Mutating a minibinder against a cyclophilin-like protein

The target is a cyclophilin TM1367-like domain-containing protein from Alphaproteobacteria, possibly just one domain of it.

Target sequence: MRRCCKIFINNYEIIADLNNSLTASQIWNSLPISSDIHTWGNEIYFDTSVSVEIEENSKEVIQLGEIVYWPTGKVIAIGFGKTPISLGDEIRLASKCNVWANTSFDLKKLVNVRQGEKVLVEKSRI

The binder is a 63-residue minibinder with two helices facing the target.

Starting sequence: NEEEGLSREELEEKLEEAQDLFARFMRIARRNPGGEGSEEAERMMEELEEIIQRLEKRLQALQ

The two are predicted to dock like this:
Amino acid sequence: MRRCCKIFINNYEIIADLNNSLTASQIWNSLPISSDIHTWGNEIYFDTSVSVEIEENSKEVIQLGEIVYWPTGKVIAIGFGKTPISLGDEIRLASKCNVWANTSFDLKKLVNVRQGEKVLVEKSRI
Amino acid sequence: NEEEGLSREELEEKLEEAQDLFARFMRIARRNPGGEGSEEAERMMEELEEIIQRLEKRLQALQ
Repeated sequence: MRRCCKIFINNYEIIADLNNSLTASQIWNSLPISSDIHTWGNEIYFDTSVSVEIEENSKEVIQLGEIVYWPTGKVIAIGFGKTPISLGDEIRLASKCNVWANTSFDLKKLVNVRQGEKVLVEKSRI
Repeated sequence: NEEEGLSREELEEKLEEAQDLFARFMRIARRNPGGEGSEEAERMMEELEEIIQRLEKRLQALQ
């Protein structure tokens, strides 16, 4: 069963395809999420009420388009370029995170997103 | 280096980002002292402290 969500930040509408992980299901069941954006270099993150443990396939260096969840911080994160701790051009997160969704949206546009901006995540019918 | 040429406002924003993340790791370390997550949080706090000190020094130099 294919699941999609929409992530609204400013005028951006990011369509993301959920994978079959436990993290994806727990986030799905918590939607809608309304929160405030935090930034960390070329990464945005925001708080959730979701509680899920670290998964075996978790990673701290991700591919562009992967959307993750940080279990210890209970945040959803989107990395789109170098962070202050990156080695080279890698997208390196501060901790190992669970990948729960993927998007083809041009995530480099998120460089224009500032701390404190609002984010809404909701289930998508399409 | 990548911080050279940044405006005061840009440096202040980066400082706030680092301070916010530092505070999050500090709360994690306090919540479960001596646990595996606490050790990771303490390592990140050390890296963030160096970043914060560098940014503060750059901001002072713009006075």

The site on the target includes the strand residues H38, T39, W40, Y45, D47 and W70, the helical residues T72 and G73, and loop residues such as G41, A94, S95 and Q115. Nothing here is measured: all structures and outcomes are computed predictions. Each step mutates the best design so far and is compared with it, and only improvements are carried forward.

Step 1. How would you characterise the binding outcome of R24V/F25Y/R43A?

Prediction: Greatly impaired binding. In the starting design, binder R24 on the first helix forms a salt bridge with target D47, hydrogen-bonds to H38 and lies against Y45. Its neighbour F25 rests on target W70 and A94, while binder R43 on the second helix has no lasting contact. Valine has neither the charge nor the reach of arginine, which may explain the loss, but the variant cannot be placed reliably on the target and no mutation is isolated.

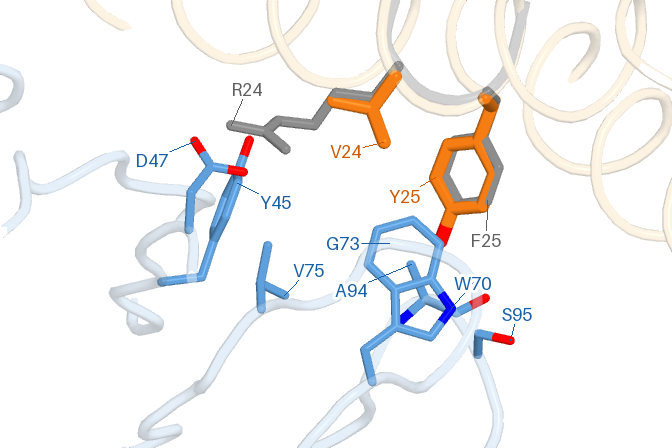
R24V and F25Y laid onto the earlier pose near target Y45, D47, W70 and A94, with old side chains gray, new ones orange and target residues blue. In every panel, a dashed line is a polar contact in that particular model; the text follows the consensus of the predictions, so the two can differ.

Step 2. Is the E17R/F25A/L48A variant expected to bind more tightly than the best design so far?

Prediction: No; binding is far weaker, and no dependable pose emerges. Binder E17, on the first helix, hydrogen-bonds to target T39 and the backbone of G41 while lying against T39 and W40. Binder L48 meets the same tryptophan from the second helix. Arginine reverses the charge at position 17 and the alanines strip away hydrophobic surface, so any of these changes could contribute.

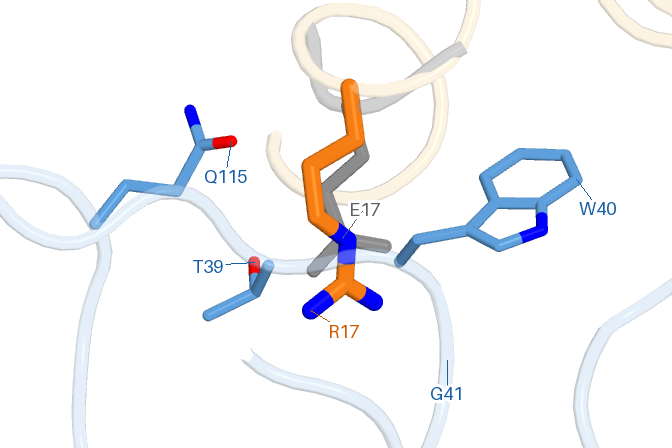
E17R laid onto the earlier pose, with target T39, W40 and G41.

Step 3. What verdict would you give E17Q for binding the target?

Prediction: Unfavourable; binding goes down. Glutamine keeps the hydrogen bonds to target T39 and G41 and the packing against T39 and W40, so the contacts do not explain the drop. One possibility is that a charged carboxylate accepts these hydrogen bonds better than a neutral amide of similar shape.

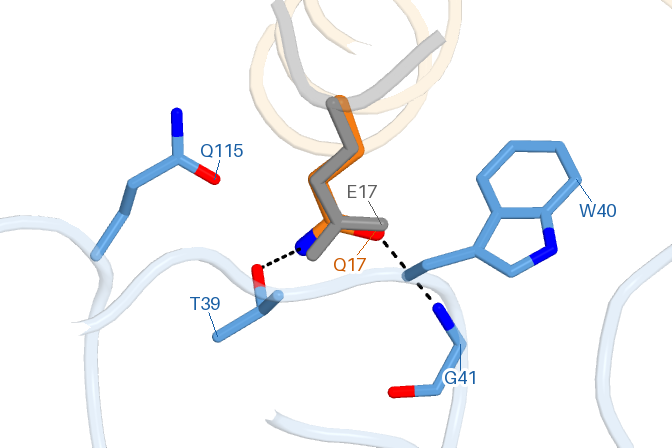
E17Q beside target T39, W40 and G41.

Step 4. Does E16S/E17P/R24V compromise recognition of the target?

Prediction: Yes, recognition is severely compromised, leaving the binder's position uncertain. Binder E16 only grazes target Q115, so the other mutations are likelier causes. Proline removes the carboxylate that engages target T39 and G41 and may distort the first helix, while valine cannot pair with target D47.

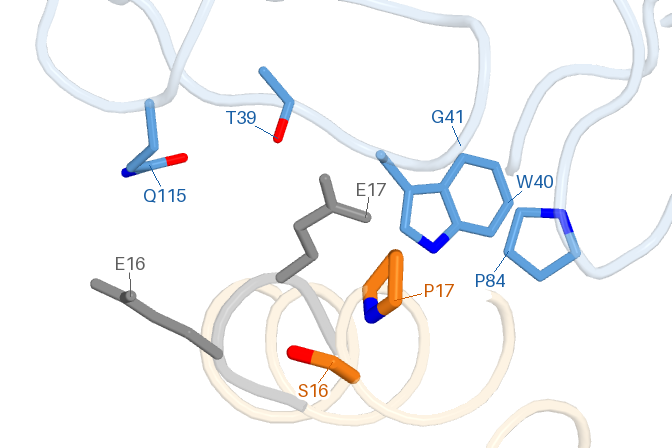
E17P and E16S near target T39, W40, G41 and Q115.

Step 5. How would you characterise the binding outcome of E17T/R24W?

Prediction: Greatly impaired binding, with no reliable arrangement of the complex. Threonine can form hydrogen bonds but may be too short to reach target T39 and G41 as glutamate does. Tryptophan puts a rigid, neutral ring where a flexible, positive side chain meets target D47. Their effects cannot be separated.

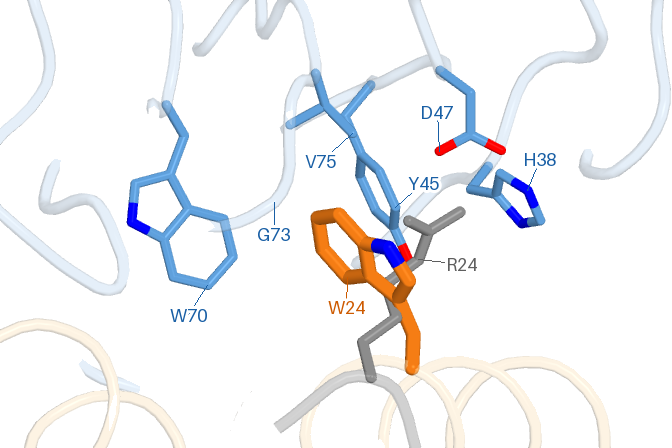
R24W among target H38, Y45, D47 and W70.

Step 6. Is the E17Y/R24K variant expected to bind more tightly than the best design so far?

Prediction: No; binding is far weaker, and the pose is unresolved. Lysine keeps the positive charge near target D47 but lacks arginine's flat, hydrogen-bonding guanidinium group. Tyrosine replaces the carboxylate facing target T39 with a bulky ring. Keeping the charge at binder position 24 is not enough in this combination, although lysine is not tested alone.

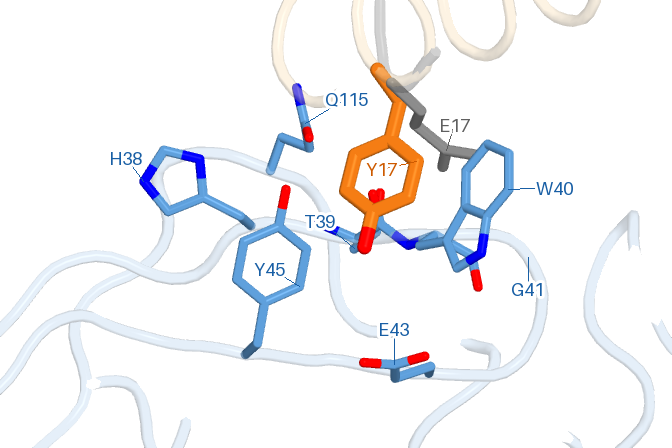
E17Y laid onto the earlier pose, with target H38, T39, W40 and G41.

Step 7. What verdict would you give E16Q/R31K/L48A for binding the target?

Prediction: Strongly unfavourable; binding falls sharply, and the binder has no trustworthy placement. E16Q and R31K are mild changes at first-helix positions with little or no target contact. Suspicion therefore falls on L48A, which shortens a side chain that meets target W40 and may also support the helix pair, but this remains an inference.

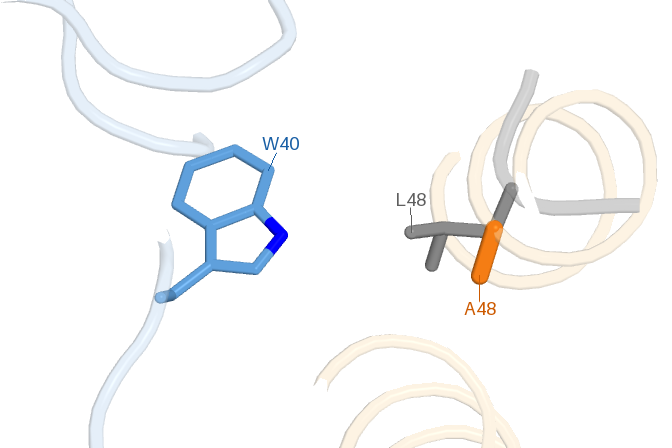
L48A beside target W40.

Step 8. Does D20V/R24P compromise recognition of the target?

Prediction: Yes, recognition is severely compromised. Binder D20, on the first helix, hydrogen-bonds to target H38, which a valine side chain cannot do. Proline removes the partner of target D47 and also tends to break helices. Without a credible pose for the variant, the loss cannot be assigned to either mutation.

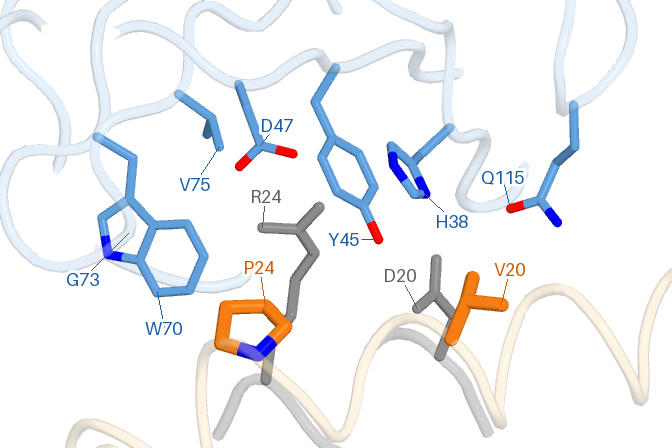
R24P and D20V laid onto the earlier pose, with target H38, Y45, D47 and Q115.

Step 9. How would you characterise the binding outcome of I28K?

Prediction: Greatly impaired binding. Binder I28, late in the first helix, nestles against target W70 and T72, and this mutation alone leaves the complex without a reliable structure. A branched hydrophobic side chain suits a tryptophan surface, whereas lysine probably fits less well and brings a charge that is costly to bury.

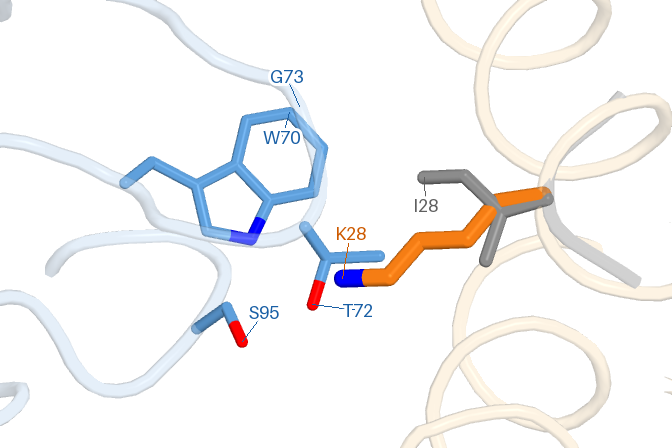
I28K laid onto the earlier pose, with target W70, T72, G73 and S95.

Step 10. Is the D20V variant expected to bind more tightly than the best design so far?

Prediction: Yes, it binds more tightly, and D20V is carried forward. The aspartate's hydrogen bond to target H38 goes, and valine only brushes H38, Y45 and Q115. Binder R24 also loses its hydrogen bond to H38, while binder E40 is no longer close to the like-charged target E60. The new contacts hardly explain the gain; relief of repulsion, or removal of a carboxylate from a partly enclosed spot, might. The result also points to R24P as the main problem in step 8.

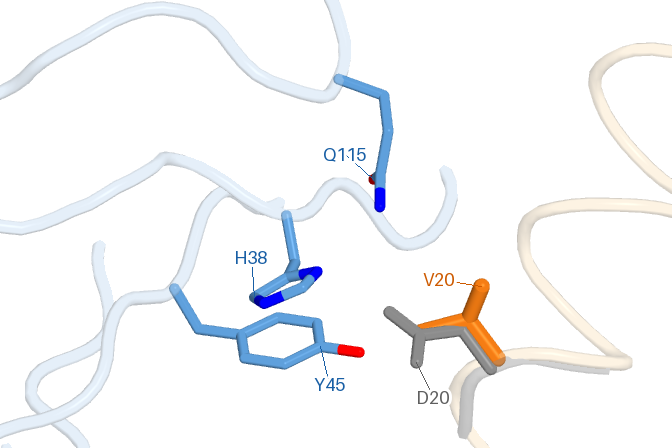
D20V near target H38, Y45 and Q115.

Step 11. What verdict would you give R24I/F25Y for binding the target?

Prediction: Strongly unfavourable; binding falls sharply, with no settled pose. In the best design so far, binder R24 pairs with target D47, lies against Y45 and hydrogen-bonds to the backbone of G73. Isoleucine cannot supply those polar interactions. Tyrosine adds a hydroxyl to the ring beside target W70 and A94, and its share in the outcome is unknown.

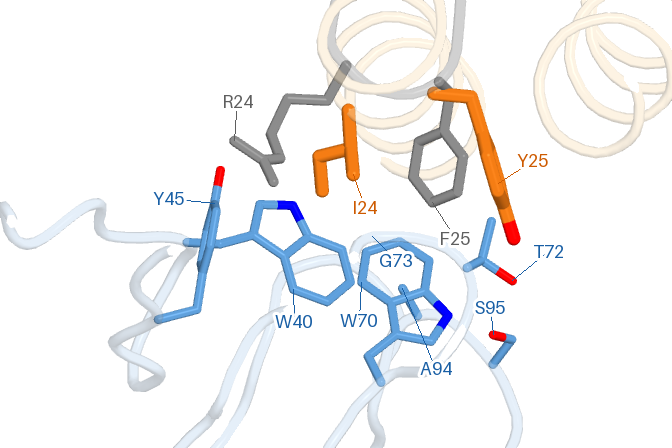
R24I and F25Y near target Y45, W70, G73 and A94.

Step 12. Does E17L/A18Y compromise recognition of the target?

Prediction: Yes, recognition is severely compromised, and the binder cannot be positioned with confidence. Leucine gives up the side-chain hydrogen bonds to target T39 and G41. Binder A18, on the first helix, just skims target W40, so a much larger tyrosine could crowd that ring. Either change or both may be responsible.

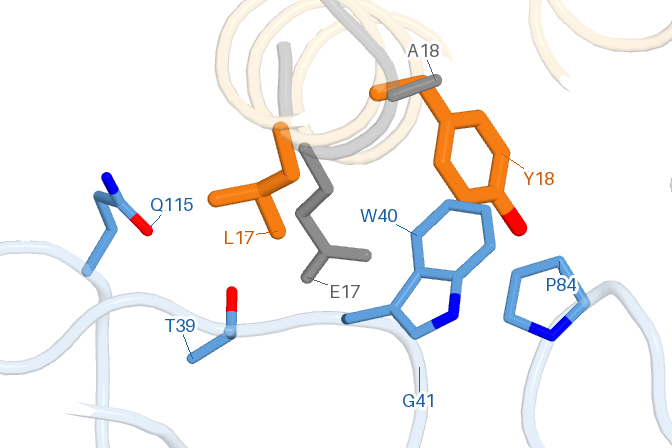
E17L and A18Y laid onto the earlier pose, with target T39, W40, G41 and P84.

Step 13. How would you characterise the binding outcome of R24Y?

Prediction: Greatly impaired binding, without a dependable pose. Here the replacement of binder R24 is enough by itself. Tyrosine might seem a match for target Y45, but it cannot form a salt bridge with D47. Together with the earlier replacements, this suggests that the site favours arginine's combination of charge, reach and shape.

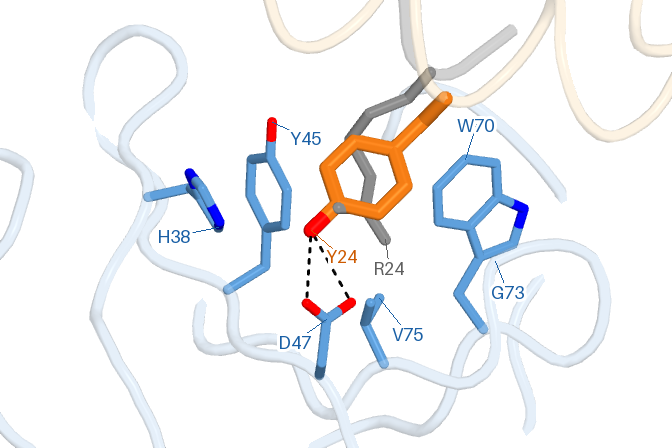
R24Y among target Y45, D47, W70 and G73.

Step 14. Is the E2D/L21R variant expected to bind more tightly than the best design so far?

Prediction: No; binding is far weaker. In the binder's opening loop, D2 keeps the salt bridge that E2 makes with target K82. On the first helix, R21 still touches target W40 as leucine does, and adds packing against Y45 and a salt bridge with target E43. These contacts do not account for the loss. Perhaps burying a charge among aromatic rings costs more than the salt bridge returns, though E2D cannot be excluded.

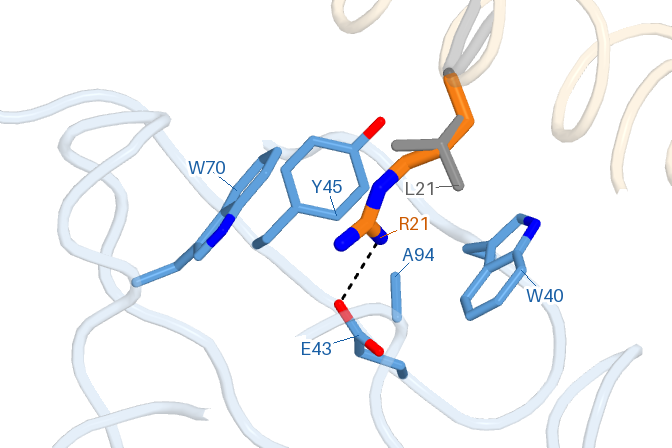
L21R beside target W40, E43 and Y45.

Step 15. What verdict would you give E17Q/F25Y for binding the target?

Prediction: Strongly unfavourable; binding falls sharply, and the pose becomes uncertain. E17Q, which removes the charge facing target T39 and G41, is already harmful alone in step 3. The larger loss here could reflect the tyrosine near target W70 and A94, the presence of binder V20, or the combination.

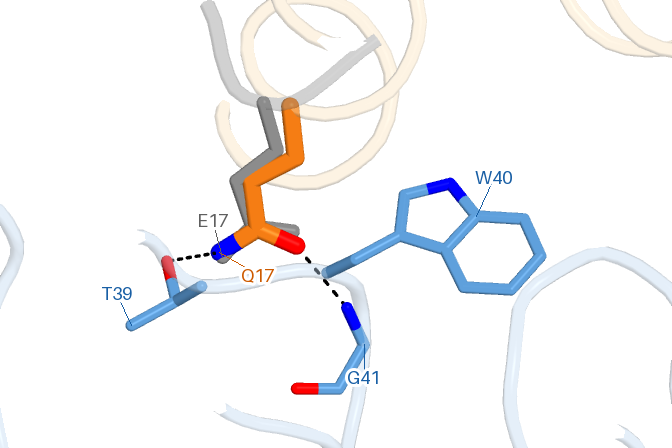
E17Q with target T39, W40 and G41.

Step 16. Does K14R compromise recognition of the target?

Prediction: No, recognition is essentially unaffected, and the mutation is not kept at this step. Binder K14, on the first helix, has no persistent contact, whereas arginine reaches target G41. Binder A18 also settles against target W40, but binder E2 loses its salt bridge with target K82. The gains and the loss may roughly cancel.

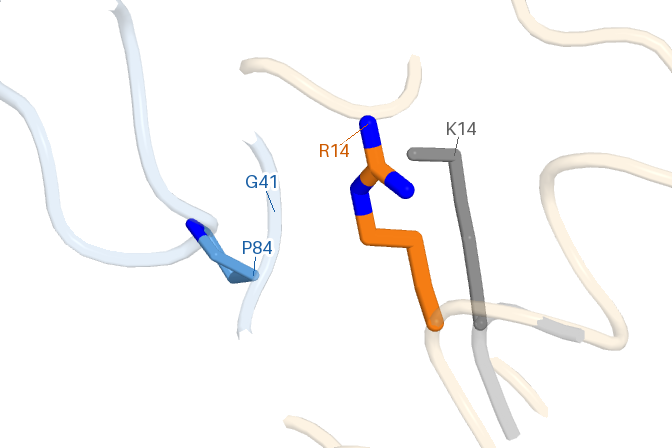
K14R near target G41 and P84.

Step 17. How would you characterise the binding outcome of E13I/V20R?

Prediction: Improved binding, and both mutations are carried forward. Where valine makes only glancing contact, binder R20 lies against target Q115 and hydrogen-bonds to it, although binder R24 loses its packing against target Y45. Earlier in the first helix, E13 grazes target R114, while I13 has no steady partner. The longer reach to Q115 is a plausible cause, but neither mutation is tested alone.

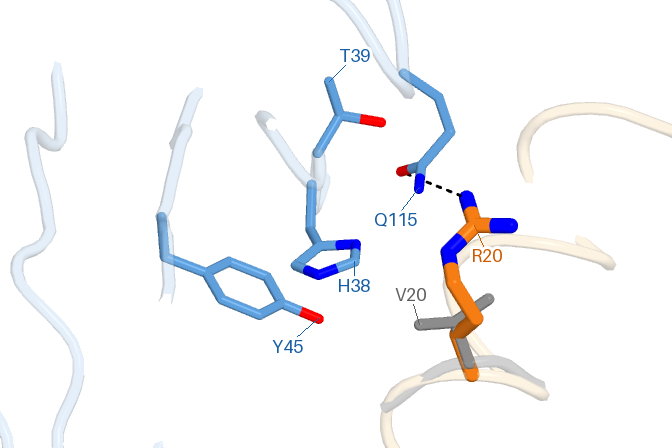
V20R near target H38, T39, Y45 and Q115.

Step 18. Is the K14R/F25Y/E47V variant expected to bind more tightly than the best design so far?

Prediction: Yes, it binds more tightly, and all three mutations are kept. Binder Y25 retains the ring contacts with target W70 and A94 and adds a hydrogen bond to S95. Binder R14 again reaches target G41, and V47 on the second helix only skims target I85, as the glutamate does. Elsewhere, binder E40 gains hydrogen bonds to target W70 and T72, and binder E2 meets target T83. Packing is lost between binder E40 and target S95, and between binder M44 and target I85.

The new hydrogen bonds may drive the gain, but no single mutation can be credited. Tyrosine is at least tolerated here, which suggests that its companion mutations contribute to the losses in steps 1, 11 and 15.

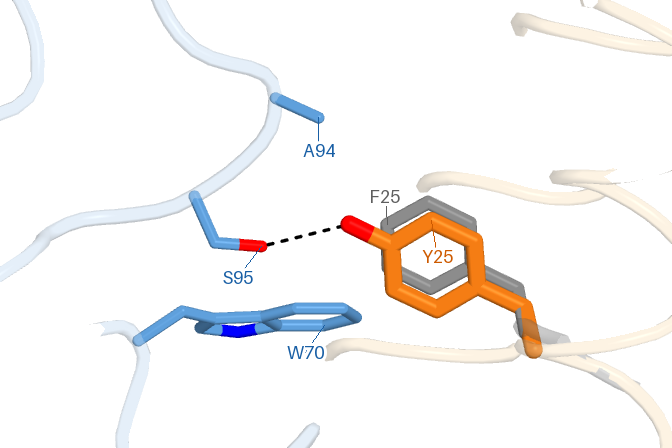
F25Y beside target W70, A94 and S95.

The best design overall comes from step 18. It carries E13I/K14R/D20R/F25Y/E47V relative to the start, has a confidently modelled interface, and is predicted to bind far better than the starting design.

Final sequence: NEEEGLSREELEIRLEEAQRLFARYMRIARRNPGGEGSEEAERMMEVLEEIIQRLEKRLQALQ

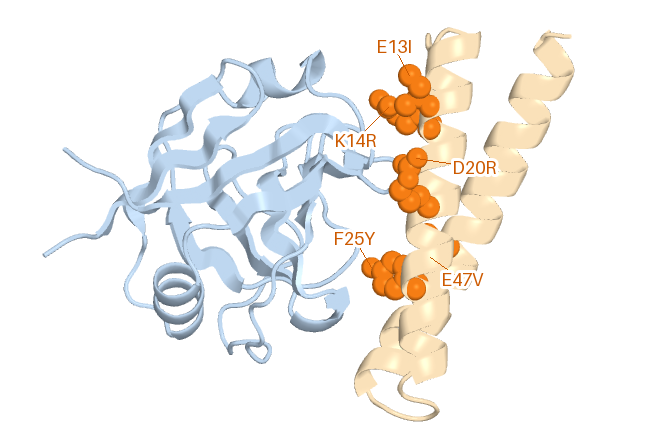
The whole final complex, with the target pale blue, the binder pale orange and side chains that differ from the start as orange spheres.

What does this target want from a binder?

The predictions favour a first helix with glutamate at position 17, hydrogen-bonding to target T39 and G41, and arginine at 24, paired with target D47. They also favour hydrophobic cover for the target's tryptophans: isoleucine at binder position 28 and an aromatic ring at 25 against W70, and leucines at 21 and 48 against W40. Single mutations support positions 17, 24 and 28, while the case for 21, 25 and 48 rests on combinations.

At binder position 20, valine is preferred to aspartate, and the best design uses arginine to reach target Q115. That design also has tyrosine at 25 reaching target S95, and binder E40 hydrogen-bonding to target W70, T72 and S95. The predictions argue against replacing E17 or R24, or putting lysine at 28. Less directly, they disfavour arginine at 21, alanine at 25 or 48, and proline in the first helix.